Mutating a minibinder against an HD/PDEase domain protein

The target, an HD/PDEase domain-containing protein from Bacillota: MERINKILNNSKYKDYLNRNSFCEKDRVFCKHNLEHFLDVSRIAYIMVLEENMNVPKEIIYAIGLLHDIGRWVEYEGGEKHNKASYKMSLDILKECDFNKEEIEIILSGILNHRNSEAEGLDKIIYLADKKSRSCFLCNAEKLCKWSKEKKNLDIII

The starting binder, 66 residues long: GHHHDDPDDPDSPAERQRRIALLREFLERRAEAEVRRLGAGPELTRELRERAARRFEQAVRDMDDP

Computed backbone of the complex, before any changes:
Amino acid sequence: MERINKILNNSKYKDYLNRNSFCEKDRVFCKHNLEHFLDVSRIAYIMVLEENMNVPKEIIYAIGLLHDIGRWVEYEGGEKHNKASYKMSLDILKECDFNKEEIEIILSGILNHRNSEAEGLDKIIYLADKKSRSCFLCNAEKLCKWSKEKKNLDIII
Amino acid sequence: GHHHDDPDDPDSPAERQRRIALLREFLERRAEAEVRRLGAGPELTRELRERAARRFEQAVRDMDDP
């Protein structure tokens, strides 16, 4: 997990986390913070293990930690968060010793994390992002447009 | 079409207006409950209500991406 700790200690990464937090200080719905990113990482890795997929742990965690790091750009009227996160992640990953092939895999997961038509690892990331929502005991649960079937009203992973 | 169409679209104008009304009611009731819980004086009451208004405004902006 050495390279994951390089991401966490990267000054750009820390700055982007803080910018997300500031834009979401009054957010009523699920926040896009480090806790969420780690939940996505852990859930995705559990799913990879359960599916007997051969994907390194650092690849999974890199996707989870970076997939929404650009949310503040969209809040401030800029690019969509997946494209902003893509660009910021490319920059951060180069600084954290990920190779070209690894970067391509990670950026695909980031770009497609909202894509329900994704396949393979990108589908796992899509599903893990949705499963990371703690809808049980959520104060905003009744206000959320998600269907009852989509909400995580029980713990299943 | 190239995209999935859902005739029971939860984003219909009527359903959107219903969710906005629910957001307003929820945030106002939560603010008033906090006022009572803290025994807030006039100044703190104003601050709690203003925060609820800011939370409501952001919730309306965010309701399509909860």

The site combined a target loop carrying D26, R27, V28 and F29 with a stretch running from N139 through L143 and K145 to W146, and included the basic residues R71, R114 and R133. The binder had two helices between an N-terminal loop and a short C-terminal tail. Its first helix mainly faced target L143, its second lay along the D26–F29 loop, and its tail reached the arginines. All structures and binding outcomes here were computed, and none was tested by experiment. Each trial was built on the best design so far, called the reference.

Trial 1 made L23I, and the predicted outcome for engagement of the target was an improvement. Both side chains rested against target L143 from the first helix. The β-branched isoleucine may have fitted that greasy surface better, though the contacts showed no difference. I23 was carried forward.

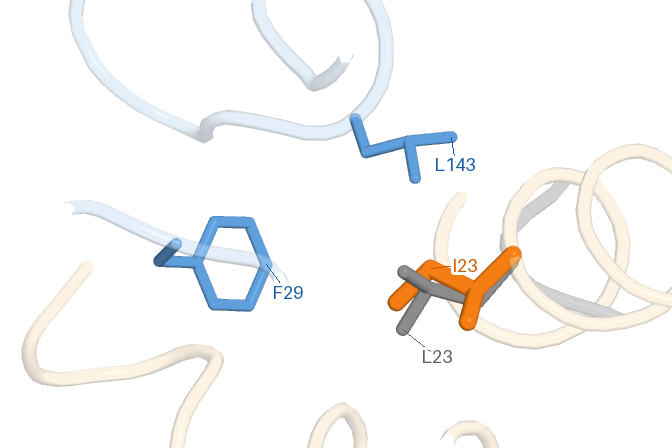
Binder L23I near target F29 and L143, with the old side chain gray, the new one orange and target residues blue. Here and below, any dashes link polar atoms that lie close in one sampled model; a bond that most other predictions lack is treated as absent in the text.

With R19D/R54I/A59H in trial 2, the modelled complex seemed much more loosely bound. D19 formed a salt bridge with target K145, but I54 gave up one with target D26. The bulkier H59 pressed into target R27, V28 and F29, and the binder shifted, pulling its F26 off target L143. Crowding at the loop may have outweighed the new charge pair.

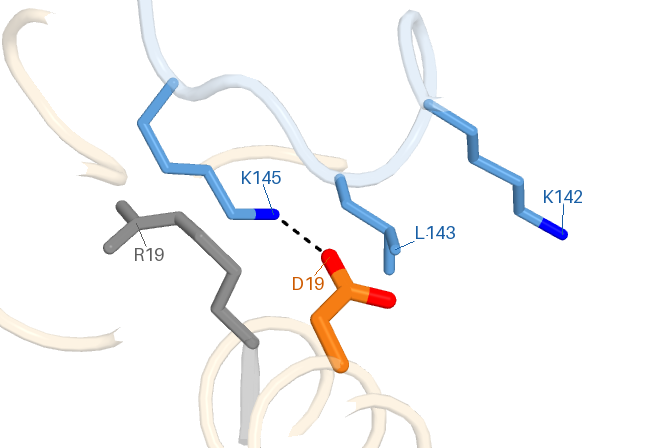
Binder R19D with target K142, L143 and K145.

In trial 3, the predicted effect of I23L/R29A/P66I on binding was a large reduction. I23L undid the earlier gain, and binder position 29 had no steady contact either way. At the C-terminus, I66 reached target W146 but lost proline's contact with target K145 and its backbone hydrogen bond to target R27. Proline's rigid ring may have helped position the tail.

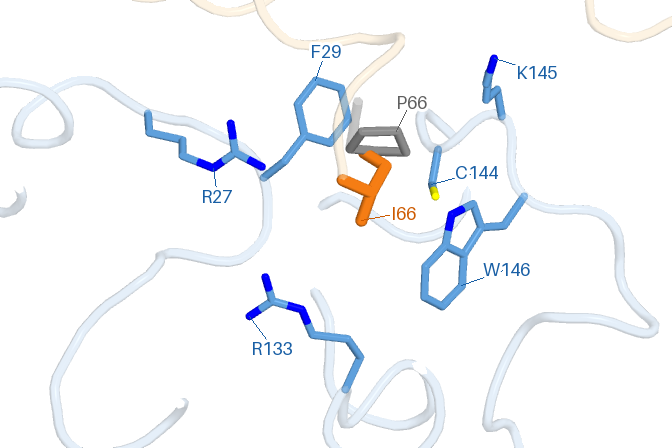
Binder P66I with target R27, F29, R133, C144, K145 and W146.

For binding to the target, R54L/D64R/D65E in trial 4 was predicted to be strongly detrimental. L54 could not form the salt bridge to target D26, and R64 lost a backbone hydrogen bond to target K145. E65 kept its charge but left target R71 and R114 to sit near the like-charged target E74. The binder shifted and P66 lost its hold, suggesting that the basic site tolerated an added arginine or a longer acid poorly.

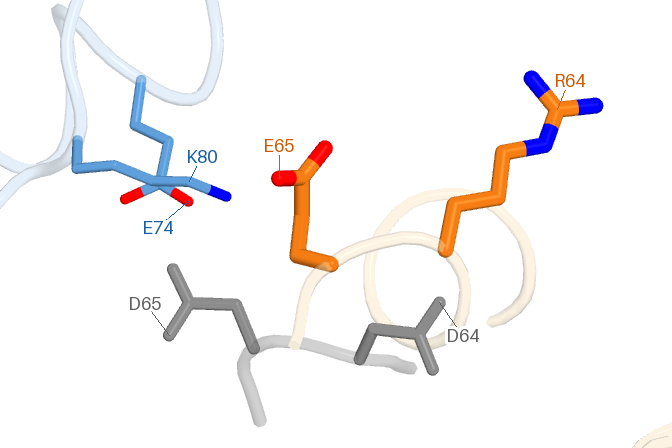
Binder D65E and D64R with target E74 and K80, the old binder overlaid on the new pose.

After D6W/P10S/F26Y in trial 5, the binder was expected to bind tighter. As the pose shifted, W6 gave the N-terminal loop a contact with target K145, which S10, like the proline before it, only grazed. Y26 stayed against target L143 while its hydroxyl allowed a hydrogen bond to the backbone of target N139. The credit could not be divided, and all three mutations entered the reference.

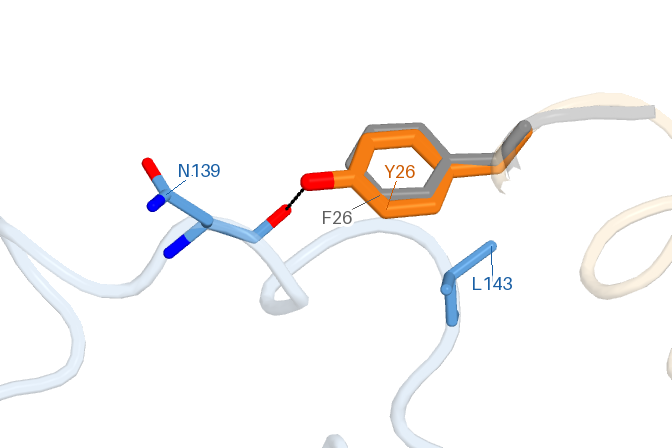
Binder F26Y with target N139 and L143.

Trial 6 made L22M/Q58Y/D62N, and the predicted outcome was a large loss. M22 moved from target L143 to K142. In the second helix, Y58 kept glutamine's hydrogen bond to the backbone of target C23 but not that to R27. Uncharged N62 lost the salt bridge to target R27 and scarcely met target F29, so the grip on this loop probably weakened.

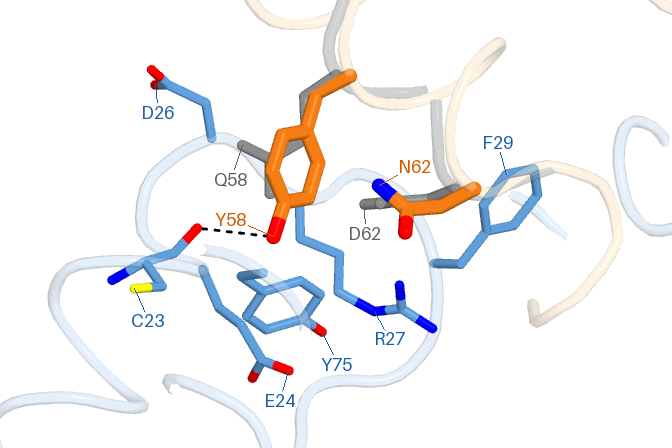
Binder Q58Y and D62N with target C23, E24, D26, R27, F29 and Y75.

With L22E/L27F/R55W in trial 7, the modelled complex seemed more loosely bound. Charged E22 left the hydrophobic target L143, although F27 now spanned target V28 and L143. W55 retained target D26 but not V28, and binder A59 also lost V28 as the pose moved. The two larger rings may have nudged the helices off the loop.

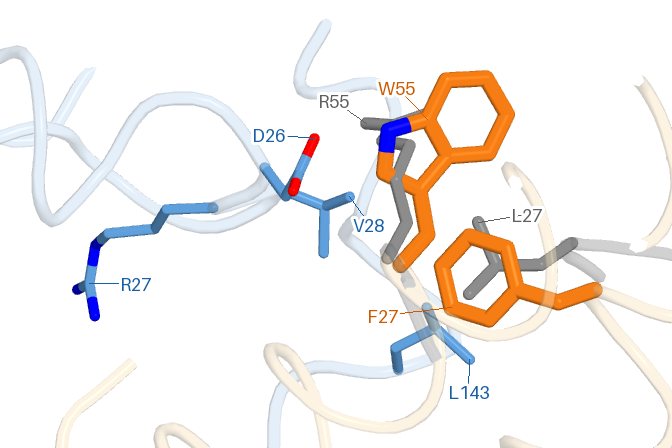
Binder R55W and L27F with target D26, R27, V28 and L143.

In trial 8, the predicted effect of S10N/Y26F/P66I was a reduction in binding. N10 had no lasting contact, and F26 lacked the hydroxyl that had bonded to target N139. I66 again exchanged target K145 for W146 and dropped the backbone bond to target R27, this time adding one to target H32. The repeat pointed toward proline at the tip, without isolating it.

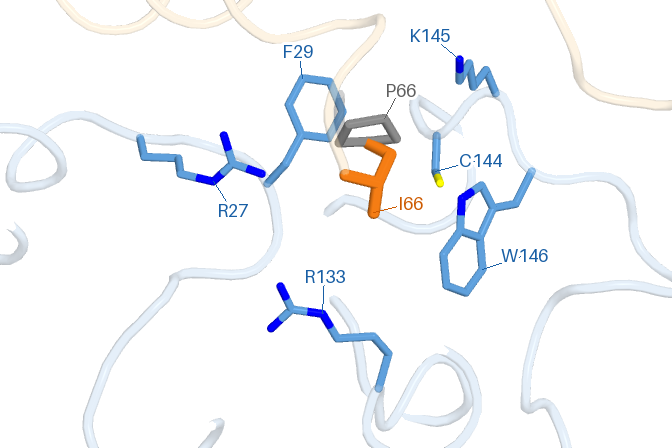
Binder P66I with target R27, F29, R133, C144, K145 and W146.

For binding, L27K/R54A/M63F in trial 9 was predicted to be very detrimental. The binder could not be placed with confidence, so there were no new contacts to interpret. The mutations put a charge where leucine had met target V28, removed a partner of target D26, and replaced a flexible methionine beside target F29 with a rigid ring. Any of these could have mattered.

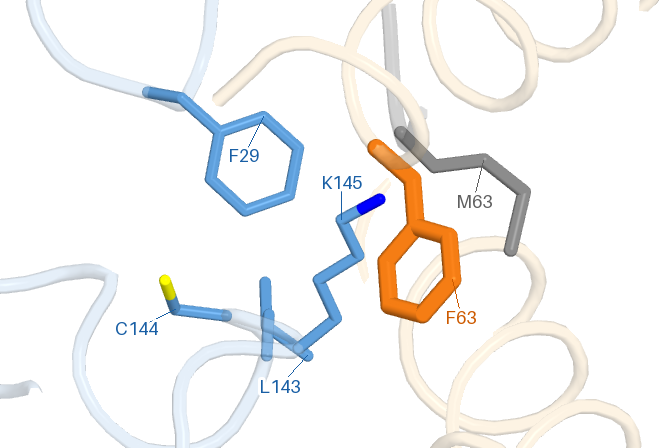
Binder M63F with target F29, L143, C144 and K145.

After L22Q/L27A/D62Q in trial 10, the binder was expected to bind more loosely. Polar Q22 only brushed target K142 and L143, and the short A27 no longer reached target V28. Q62 hydrogen-bonded to target R27 but lost both the salt bridge and the contact with target F29. Hydrophobic cover and charge pairing had thinned together, a plausible explanation.

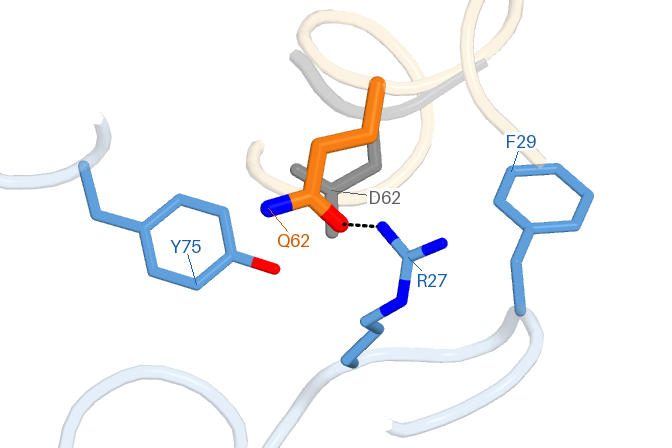
Binder D62Q with target R27, F29 and Y75.

Trial 11 made D9M/R19N/R54M, and the predicted outcome for engagement was a large loss. M9 found target W146 but gave up a backbone hydrogen bond to target K145. The long R19 had lain along target K145 and bonded to the backbone of target L143, whereas N19 hardly reached K145. M54 touched target D26 without pairing with its charge, and binder L27 and A59 both left target V28.

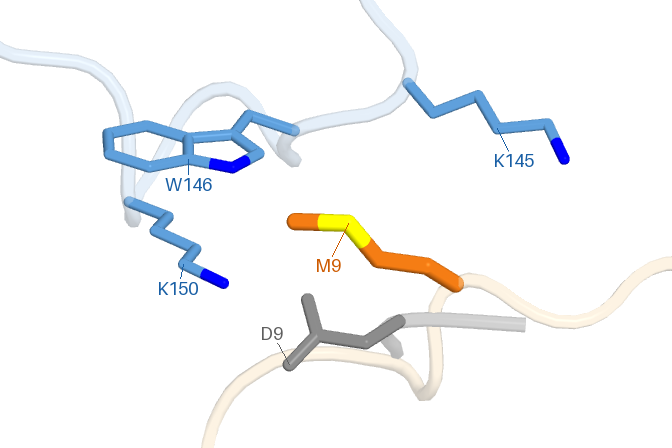
Binder D9M with target K145, W146 and K150.

With H4Y/I23Q/D62Y in trial 12, the modelled complex seemed far more loosely bound. Binder position 4 remained unengaged, and Q23 set a polar amide against target L143. Y62 abandoned target R27 and F29 for Y75, while binder Q58 lost its bonds to the target backbone. Every replacement of D62 so far had broken its salt bridge in a weaker design, suggesting that the carboxylate mattered.

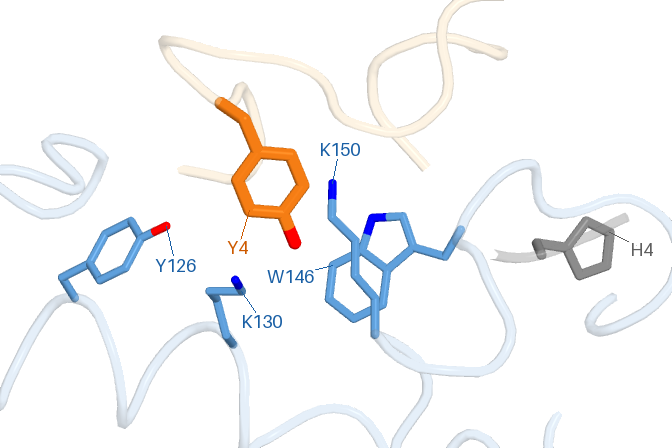
Binder H4Y with target Y126, K130, W146 and K150, the old binder overlaid on the new pose.

In trial 13, the predicted effect of H3W/I23V/P66N on binding was a large reduction. V23 still met target L143. The pose changed, with W3 reaching target M47 and I157 and binder D5 and D8 finding target K123 and K130. N66, however, lost all of proline's contacts and merely skimmed target R114. The N-terminal gains apparently could not make up for a released tail.

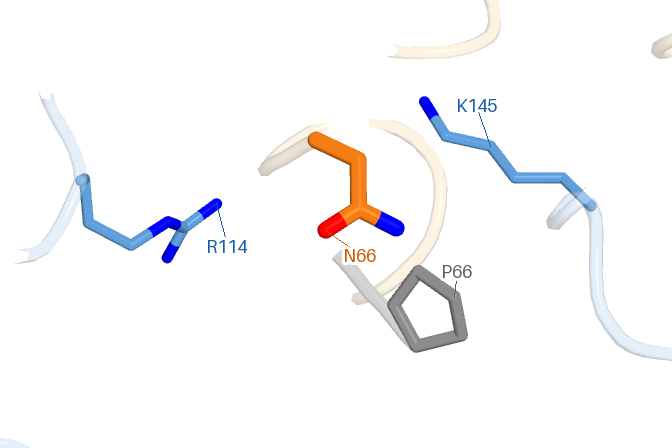
Binder P66N with target R114 and K145, the old binder overlaid on the new pose.

For binding, R30A/R54T/D64N in trial 14 was predicted to be roughly neutral, so the reference stayed. R30 had only grazed target N139, and N64 kept the bond to target K145, which used the binder's backbone. T54 lost the salt bridge to target D26, but binder R51 took it over. R54 was therefore replaceable, which cautioned against blaming earlier losses on it alone.

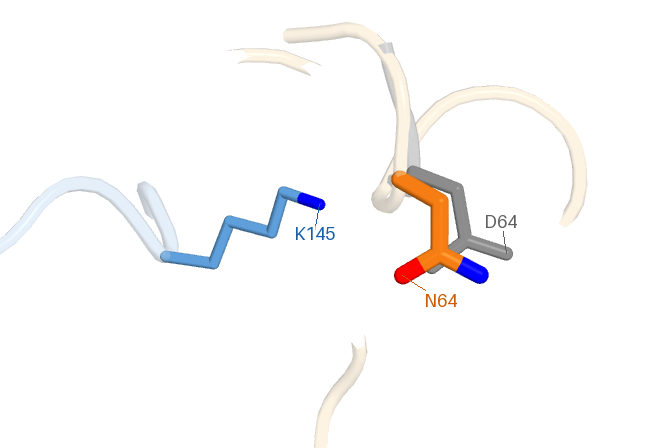
Binder D64N with target K145.

After E57A in trial 15, the binder was expected to bind about as before, and the mutation was not kept. Neither side chain engaged the target from this spot on the second helix. Binder W6 slipped off target K145, as it had in trial 14, so that contact seemed to contribute little.

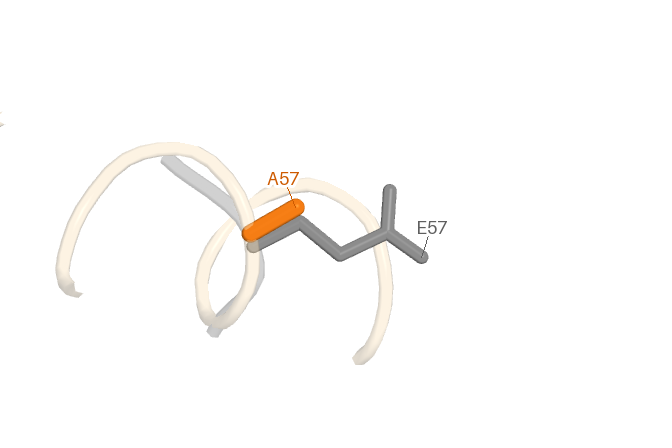
Binder E57A, with no target residue close enough to be drawn.

Trial 16 made P7D/R55I/D64Q, and the predicted outcome was an improvement. D7 formed salt bridges with target R114 and K130, and neighboring W6 left target K145 to settle among target Y126, K130 and W146, a surface well suited to an indole ring. I55 kept target D26 but not V28, and Q64 preserved the backbone bond to target K145. Binder Y26 lost its bond to target N139, and R54 its salt bridge. The newly anchored N-terminal loop was the likeliest source of the gain, though it was not isolated. All three mutations were carried forward.

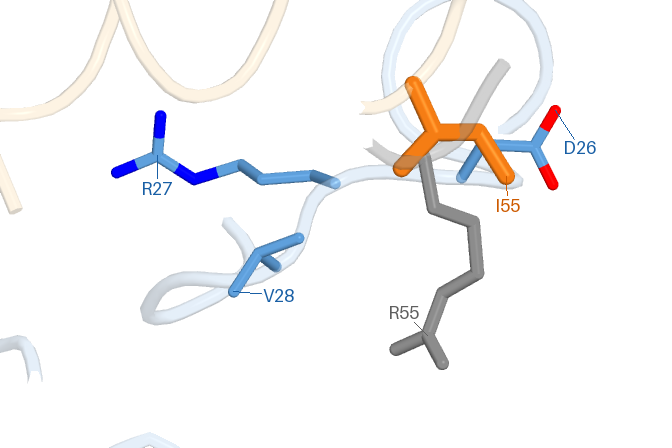
Binder R55I with target D26, R27 and V28.

With R51Q in trial 17, the modelled complex seemed about as tightly bound, and the reference was unchanged. R51, in the second helix, had been pairing with target D26, which glutamine scarcely reached. This single mutation suggested that the salt bridge was worth little, perhaps because water competed for it.

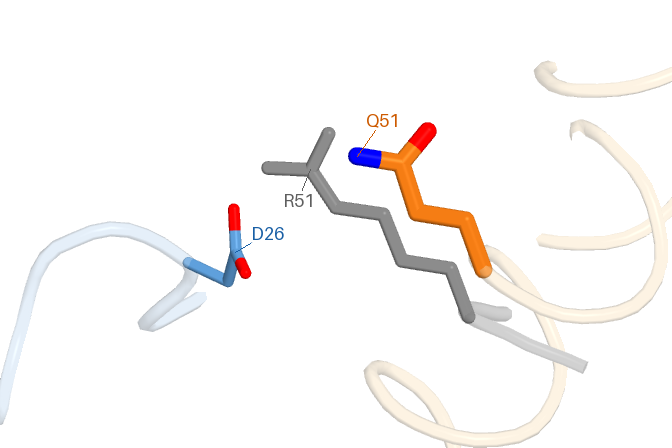
Binder R51Q with target D26.

In trial 18, the predicted effect of D5S/L22M/I55L was a reduction in binding. S5 kept the backbone bond to target K150 but lost contact with target S116. M22 gained target L143 and L55 gained target V28, while binder R51 lost target D26 and Q58 its bond to target C23. Removing an acid near a basic patch may have hurt, but these mixed changes gave no clear explanation.

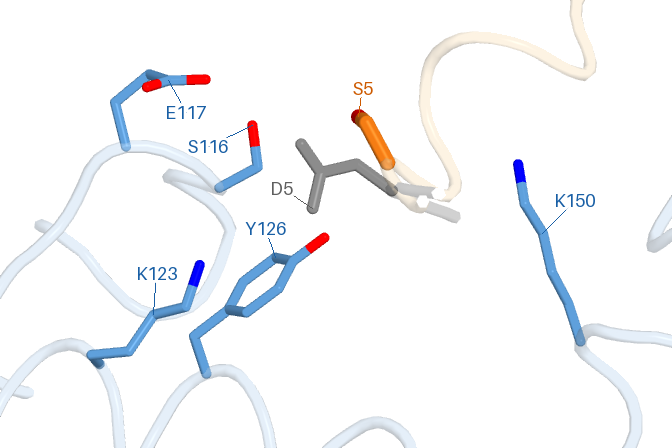
Binder D5S with target S116, E117, K123, Y126 and K150.

For binding, D5Y/L22M/R51F in trial 19 was predicted to be detrimental. M22 remained marginal, and F51 leaned on target D26 in place of a salt bridge that had already looked dispensable. Y5 lost target S116 and K150, and binder W6 came away from target Y126, K130 and W146. Dislodging the N-terminal loop was the most plausible cause.

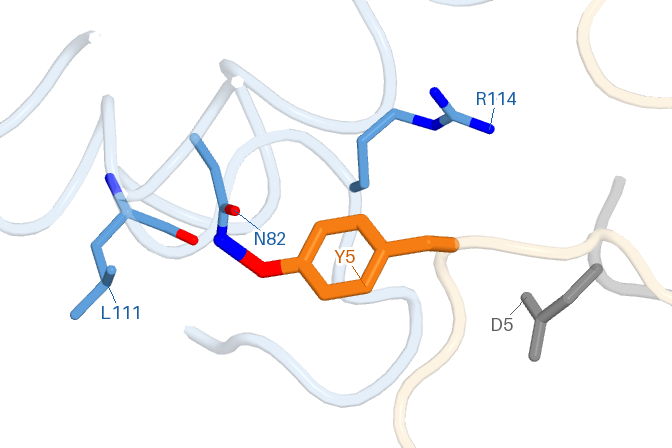
Binder D5Y with target N82, L111 and R114, the old binder overlaid on the new pose.

The best design overall came from trial 16 and carried D6W/P7D/P10S/L23I/F26Y/R55I/D64Q. It had a confidently modelled interface and was predicted to bind far better than the start.

Its sequence: GHHHDWDDDSDSPAERQRRIALIREYLERRAEAEVRRLGAGPELTRELRERAARIFEQAVRDMQDP

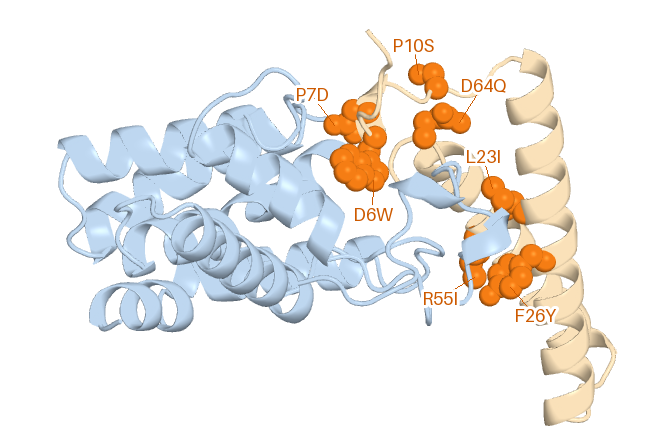
The whole final complex, with the target pale blue, the binder pale orange and side chains that differ from the start as orange spheres.

The predictions favored a binder anchored at both ends by acids and rings, although most mutations came in groups, leaving individual roles inferred. At the N-terminus, W6 lay among target Y126, L127, K130, W146 and K150, supported by D5, with D7 pairing with target R114 and K130, and D9 with K150. At the C-terminus, they favored D62 against target R27, D65 between target R71 and R114, and P66 against target F29, C144 and K145.

Between those anchors, the models preferred I23 and Y26 over target L143, the long R19 reaching nearby backbone, Q58 bonding to the backbone of target C23, a small A59 against target V28, and M63 against target F29. Binder positions 30, 51, 54 and 57 tolerated the neutral replacements seen in trials 14, 15 and 17, and position 64 accepted an acid or an amide. The changes to avoid, as far as the predictions went, were removing the anchoring acids, replacing P66, adding positive charge to the tail, crowding the target's D26–F29 loop with large rings, and putting polar side chains against target V28 or L143.